The target is a GatB/YqeY domain-containing protein from Pogseptimavirus.

Target sequence: MDFQNIRTTGSVYEAIQGAIEQARYTKDKEALSVFQYLVGEVSRQRTVNTSDSAVVPLVRKVQKRLVESVEQGATPEIQLTYLNSFIDAWLPKQATAKELEAMVNKAIEHLGDKANIGSVMKLLKQTNVPFDARFASTLIKEKLA

Starting antibody Fv, with residues numbered sequentially along each chain: VH: EVQLVESGGGLIQPGGSLRLSCVVSGFTISKYEMSWIRQAPGKGLEWVSVIGRFGIISYADSVKGRFTISRDSSQNTLYLQMNSLRAEDTAVYYCARSSPGSFAWGQGTLVTVSS VL: DIQMTQSPSPLSASVGDRVTITCQASQDVDEVLNWYQQKPGKAPKLLIHDADILEAGVPSRFSGSGSGTDFTFTISSLQPEDIATYYCQQGFIYPETFGGGTKVEIK

Every structure and binding outcome here comes from computation, and none has been measured.

Q: Light-chain G91, in CDR-L3, makes a backbone hydrogen bond with target R24. Is the G91S variant worth pursuing for binding?

A: Yes, it is predicted to bind better than the starting design. S91 keeps the bond with R24, and heavy-chain R53 gains a hydrogen bond to target Q17. Serine is less flexible than glycine and may steady the loop, though the contacts do not establish this. The candidate becomes the running best.

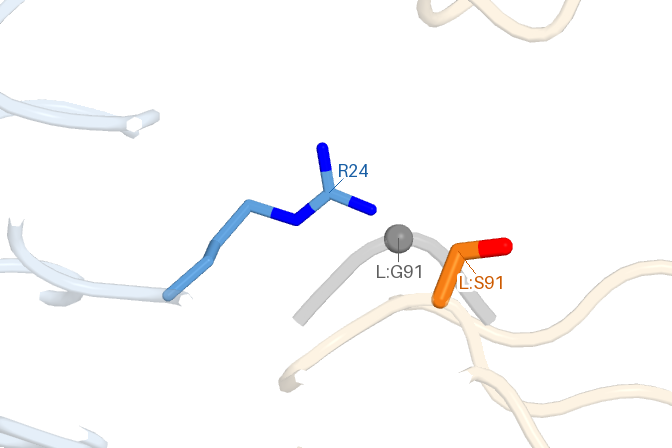
Light-chain G91S beside target R24, with the old side chain in gray, the new one in orange and target residues in blue. Here and below, any dashes link polar atoms that lie close in one sampled model; the discussion ignores those that don't recur across predictions.

Q: In CDR-H2, heavy-chain G52 grazes target E21, while F54 lies against target E14, Q17, G18 and E21. Light-chain F92 rests on target K29 and L32. If heavy-chain G52K and F54S and light-chain F92W were the only differences from the running best, would binding remain the same?

A: No, predicted binding falls sharply, and the candidate has no reliable docked position. Serine gives up the broad surface of the F54 ring, while lysine and tryptophan add bulk. Any of these could be responsible.

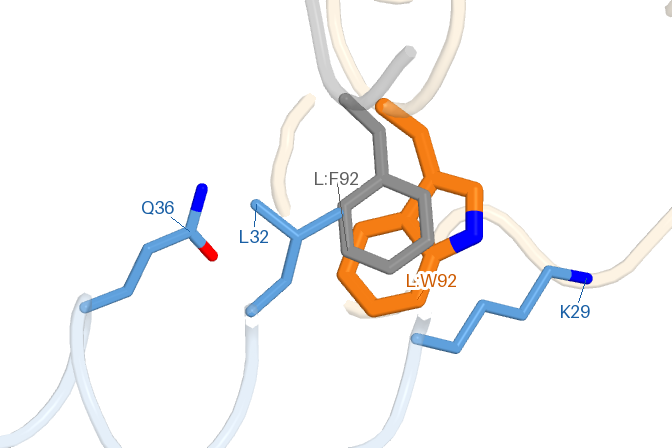
Light-chain F92W, overlaid on the earlier design's pose, with target K29, L32 and Q36.

Q: Heavy-chain R53 forms a salt bridge with target E14, a hydrogen bond to Q17 and a backbone hydrogen bond with E21. Light-chain V32, in CDR-L1, only just reaches target Q36. What do heavy-chain R53K and light-chain V32Y do to affinity for the target?

A: They raise it in the prediction. Y32 now packs against Q36, while K53 keeps only the bond with E21 in this model. The larger ring plausibly fills a gap that valine leaves, but the credit belongs to the pair. Both replacements enter the running best.

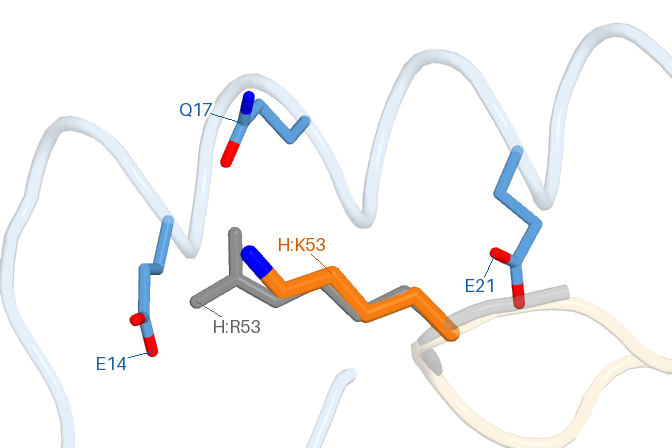
Heavy-chain R53K with target E14, Q17 and E21.

Q: Heavy-chain I56 sits against target E21 and Y25 and makes a backbone hydrogen bond with E21. Light-chain I93 contacts target K27. What would you expect if heavy-chain I56L and light-chain I93L were applied and the binder tested against the target?

A: Expect much weaker binding, as the model no longer places the antibody with confidence. Leucine matches isoleucine in size but branches farther from the backbone, so shape may matter at one or both sites.

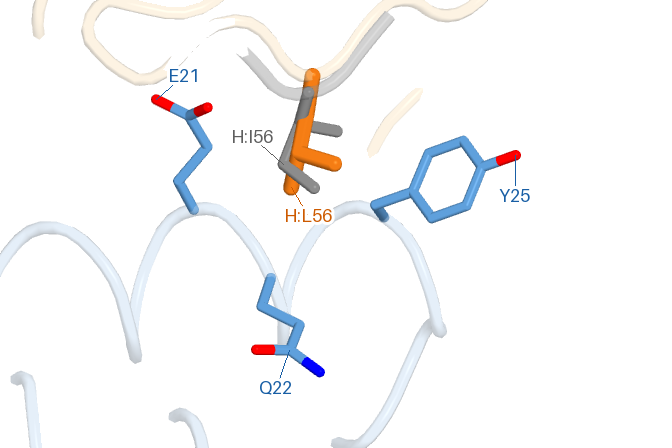
Heavy-chain I56L with target E21, Q22 and Y25.

Q: Heavy-chain F54 now covers target T8 as well as E14, Q17, G18 and E21. Light-chain S91 bonds with target R24, and light-chain Y94 lies against target R24 and Y25, making backbone hydrogen bonds with R24 and K27. Is a variant with heavy-chain F54N and light-chain S91G and Y94R worth pursuing?

A: No, it is predicted to bind far worse, with no dependable pose. It removes two aromatic rings, undoes the earlier serine replacement and puts a positive charge near target R24 and K27. These possible costs cannot be separated.

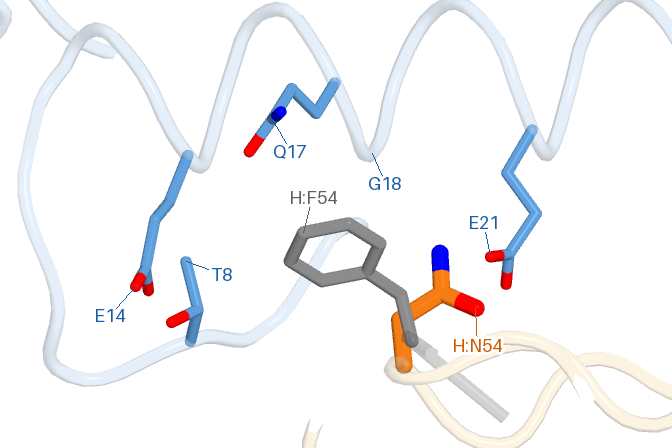
Heavy-chain F54N, superimposed on the earlier design's pose, with target T8, E14, Q17, G18 and E21.

Q: Heavy-chain K31, in CDR-H1, has no lasting target contact. Heavy-chain I56 touches target E21 and Y25, and light-chain Y32 touches target Q36. With heavy-chain K31S and I56L and light-chain Y32I, would binding remain the same?

A: No, computed binding decreases greatly. S31 stays clear of the target, and I32 still meets Q36. L56 keeps its contacts with E21 but leans on Q22 in place of Y25. Elsewhere, heavy-chain F54 picks up target R7, and light-chain D1 forms a salt bridge with target K27. Losing the Y25 contact or the Y32 ring may outweigh these additions.

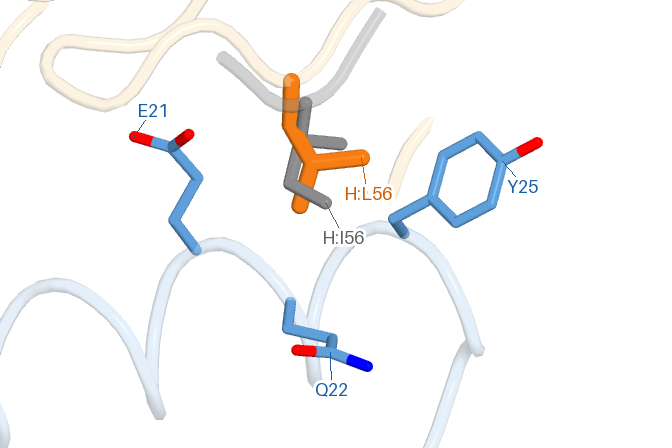
Heavy-chain I56L beside target E21, Q22 and Y25.

Q: Heavy-chain F54 spreads across target T8, E14, Q17, G18 and E21. What does F54R alone do to affinity?

A: It lowers predicted affinity severely, and no convincing complex forms in the model. Arginine might seem suited to the nearby glutamates, but the patch centres on G18. A glycine leaves an open spot on a helix, which a flat, nonpolar ring probably covers better than a flexible, charged chain.

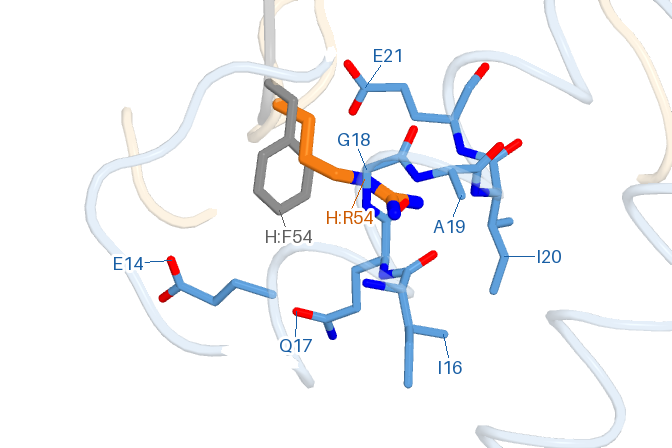
Heavy-chain F54R, placed on the earlier design's pose, with target residues including E14, Q17, G18 and E21.

Q: Light-chain Q27 hydrogen-bonds to target K29, and light-chain Y94 engages target R24, Y25 and K27. What would you expect from light-chain Q27W and Y94D?

A: Expect far weaker binding, with the modelled pose now uncertain. Aspartate complements the local positive charge but cannot supply tyrosine's packing surface, and tryptophan lacks the amide oxygen with which glutamine can accept a bond from lysine. Either loss could matter.

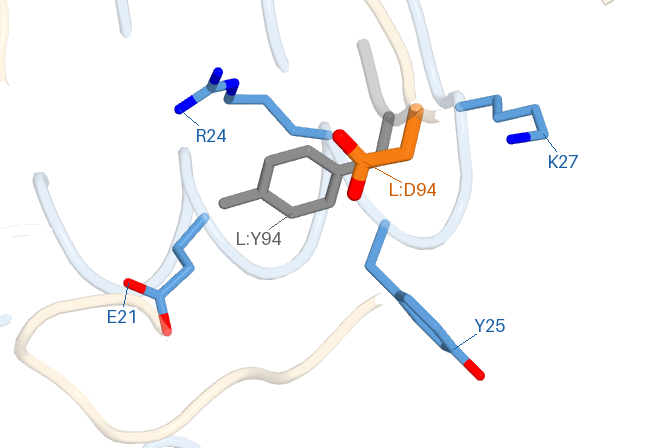
Light-chain Y94D, laid over the earlier design's pose, with target E21, R24, Y25 and K27.

Q: Heavy-chain F54 both covers the patch around target G18 and makes a backbone hydrogen bond with E21. Light-chain F92 contacts target K29 and L32. Is the heavy-chain F54P, light-chain F92A variant worth pursuing?

A: No, the prediction is for much poorer binding, without a settled position on the target. Both sites lose a ring. Proline also restricts the backbone and has no amide hydrogen to donate, which could disturb the loop's bonding to E21.

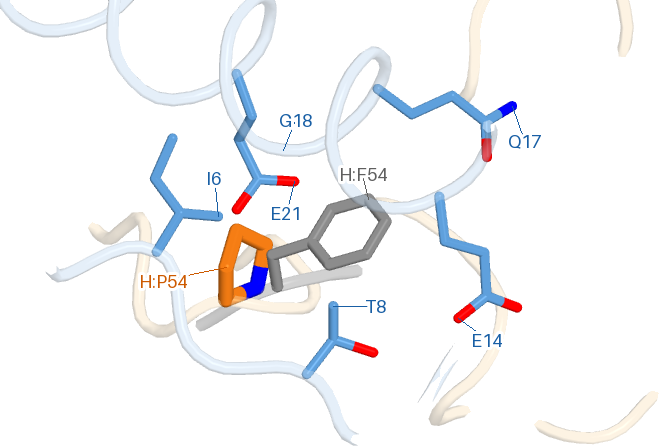
Heavy-chain F54P, overlaid on the earlier design's pose, with target I6, T8, E14, Q17, G18 and E21.

Q: Heavy-chain G55 makes a backbone hydrogen bond with target E21. If G55R were the only difference from the running best, would binding remain the same?

A: Yes, predicted binding is about the same. R55 keeps that bond and forms no salt bridge, while heavy-chain F54 loses touch with target T8. This position seems to work through its backbone, with room for a side chain that adds little. The running best keeps G55.

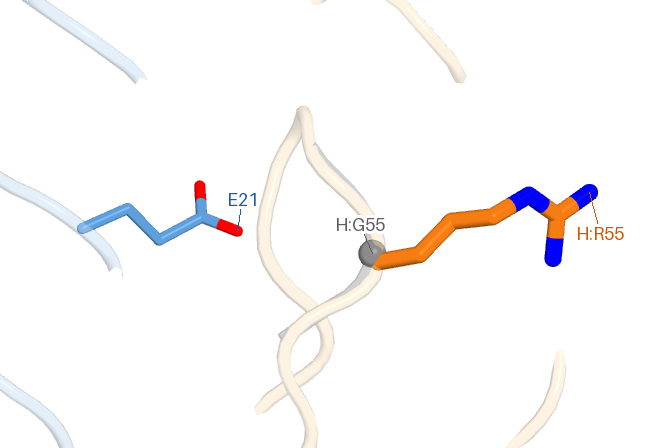
Heavy-chain G55R next to target E21.

Q: Heavy-chain S58 rests against target Y25, light-chain F92 against target K29 and L32, and light-chain E96 forms a salt bridge with target R24. What do heavy-chain S58D and light-chain F92Y and E96D do to affinity?

A: They raise the computed affinity, and all three are carried into the running best. Each new residue keeps the same partners, so the contacts do not explain the gain. Tyrosine preserves the ring at 92 and aspartate preserves the charge at 96, perhaps with a closer fit.

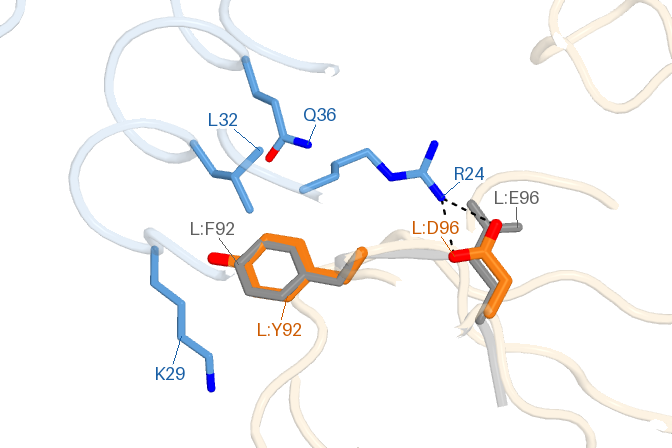
Light-chain F92Y and E96D with target R24, K29, L32 and Q36.

Q: Heavy-chain G52 brushes target E21. Heavy-chain K53, as now modelled, has a salt bridge with target E14 alongside its backbone bond with E21. What would you expect from heavy-chain G52N and K53H?

A: Expect a large drop in binding, since the model finds no trustworthy pose. Histidine is shorter than lysine and mostly uncharged at neutral pH, so it is a poorer partner for E14. Asparagine may also crowd the loop where glycine takes up little room.

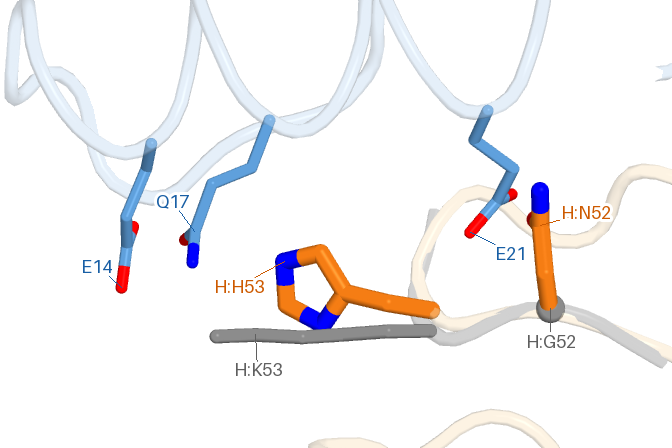
Heavy-chain G52N and K53H, set on the earlier design's pose, with target E14, Q17 and E21.

Q: The ring of heavy-chain F54 contacts target T8, E14, Q17, G18 and E21. Is the F54L variant worth pursuing?

A: No, its predicted binding is far weaker. L54 keeps the backbone bond with E21 and still touches G18, but it packs toward I6 and R7 and gives up T8, E14 and Q17. Taken with F54R, this suggests that the site needs the ring's broad shape, and that being hydrophobic is not enough.

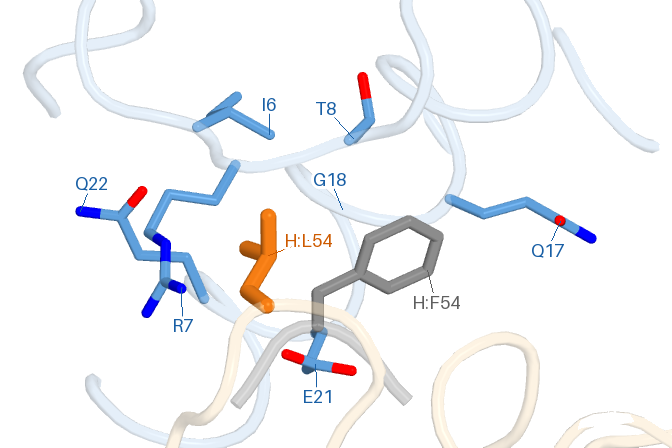
Heavy-chain F54L with target I6, R7, T8, Q17, G18, E21 and Q22.

Q: Light-chain Y32 leans on target Q36, and light-chain I93 on target K27. If Y32I and I93L were the only differences, would binding remain the same?

A: No, it decreases in the model. I32 scarcely reaches Q36. L93 keeps K27 and adds R24, and light-chain Y94 gains contact with target E21. Thinner packing on Q36 is a plausible cause, though I93L may contribute.

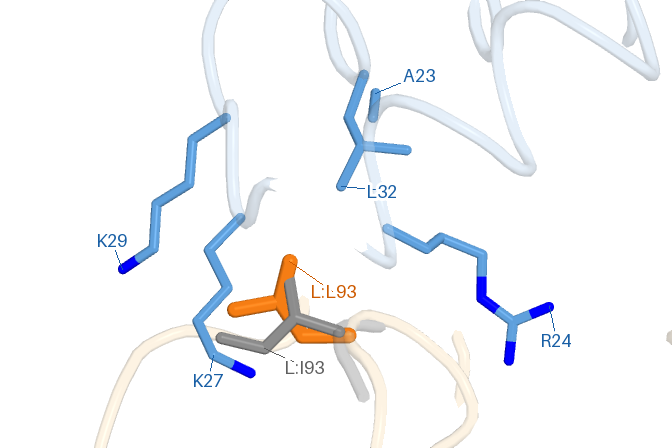
Light-chain I93L with target A23, R24, K27, K29 and L32.

Q: Heavy-chain K53 pairs with target E14 and bonds with E21, light-chain Y32 meets target Q36, and light-chain Y92 meets target K29 and L32. What does restoring the starting residues, through heavy-chain K53R and light-chain Y32V and Y92F, do to affinity?

A: It lowers the predicted affinity. R53 and F92 keep the same partners, whereas V32 has no steady hold on the target. This again points to a large side chain at light-chain 32, although no candidate changes that position alone.

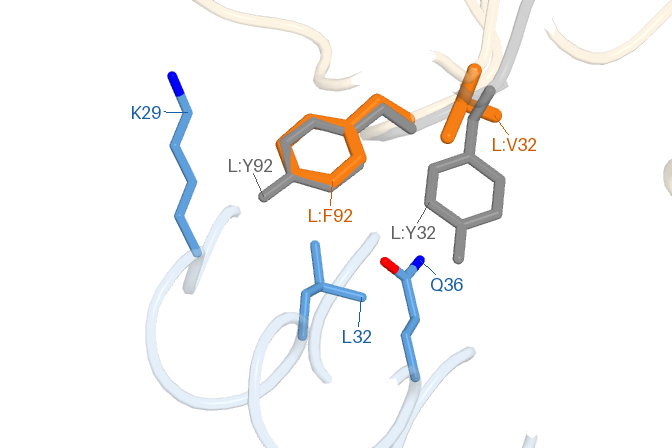
Light-chain Y92F and Y32V with target K29, L32 and Q36.

Q: Heavy-chain I56 nestles against target E21, Q22 and Y25 and makes a backbone hydrogen bond with E21. What would you expect from I56F?

A: Expect weaker binding, according to the model. F56 keeps all these contacts, so they offer no explanation. Isoleucine's compact shape, branched close to the backbone, may fit better, which would agree with the results for candidates carrying I56L.

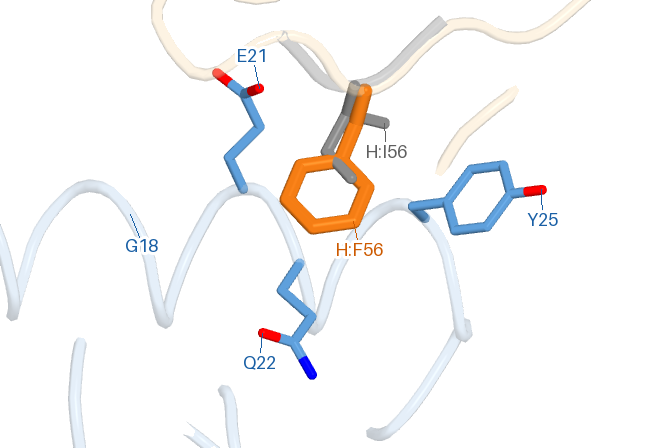
Heavy-chain I56F with target G18, E21, Q22 and Y25.

Q: Heavy-chain G52 lies at the edge of target E21, and heavy-chain F54 covers the patch around target G18. Is a variant with G52P and F54M worth pursuing?

A: No, it is predicted to bind much worse and cannot be docked with confidence. Methionine lacks the ring's flat face, and proline may distort CDR-H2. Removing the ring could be enough, judging by the single replacements at 54.

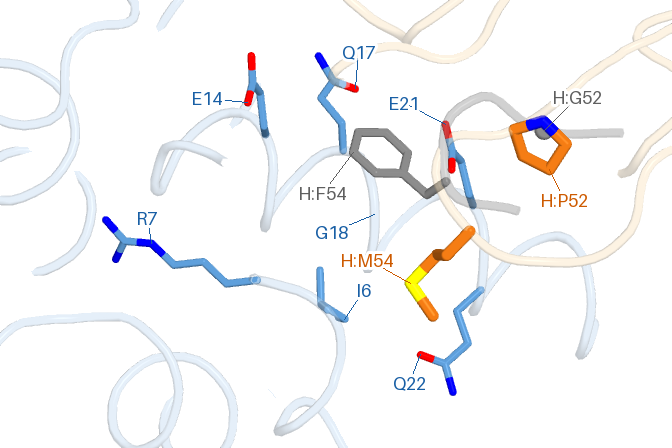
Heavy-chain G52P and F54M with target I6, R7, E14, Q17, G18, E21 and Q22.

The best design overall carries heavy-chain R53K and S58D and light-chain V32Y, G91S, F92Y and E96D. It is predicted to bind far better than the starting design, and its modelled interface is moderately confident.

Final sequence: VH: EVQLVESGGGLIQPGGSLRLSCVVSGFTISKYEMSWIRQAPGKGLEWVSVIGKFGIIDYADSVKGRFTISRDSSQNTLYLQMNSLRAEDTAVYYCARSSPGSFAWGQGTLVTVSS VL: DIQMTQSPSPLSASVGDRVTITCQASQDVDEYLNWYQQKPGKAPKLLIHDADILEAGVPSRFSGSGSGTDFTFTISSLQPEDIATYYCQQSYIYPDTFGGGTKVEIK

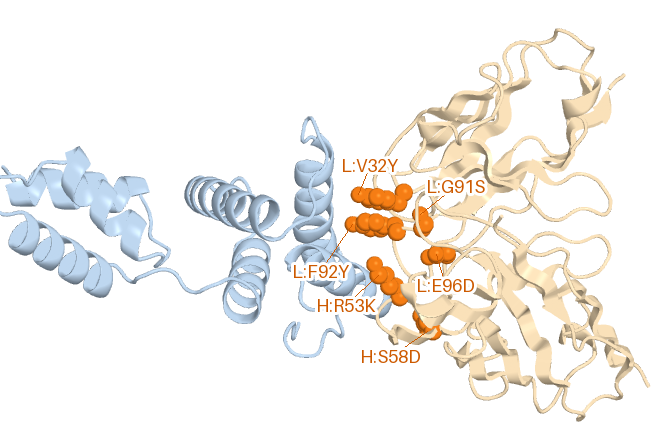
The whole final complex, with the target in pale blue, the binder in pale orange and side chains that differ from the start as orange spheres.

For this target, the predictions favor a CDR-H2 loop that follows the helix from target E14 to Y25, with heavy-chain residues 53 to 56 making backbone hydrogen bonds with E21. The clearest preferences are phenylalanine at heavy-chain 54, over target G18, and isoleucine at heavy-chain 56, against target Q22 and Y25. A positive residue at heavy-chain 53 suits target E14, while heavy-chain 55 accepts arginine without benefit.

Target R24 is met by acidic side chains at heavy-chain 33 and light-chain 96, and by backbone bonds with light-chain S91 and Y94. The favored design also uses light-chain tyrosines for packing: Y32 on target Q36, Y92 on K29 and L32, and Y94 on R24 and Y25. Support for these rings comes from combined replacements, as does the case for keeping heavy-chain G52 and light-chain Q27 and I93. The predictions argue against trading these rings for small or charged residues, and against assuming that one hydrophobic side chain can stand in for another.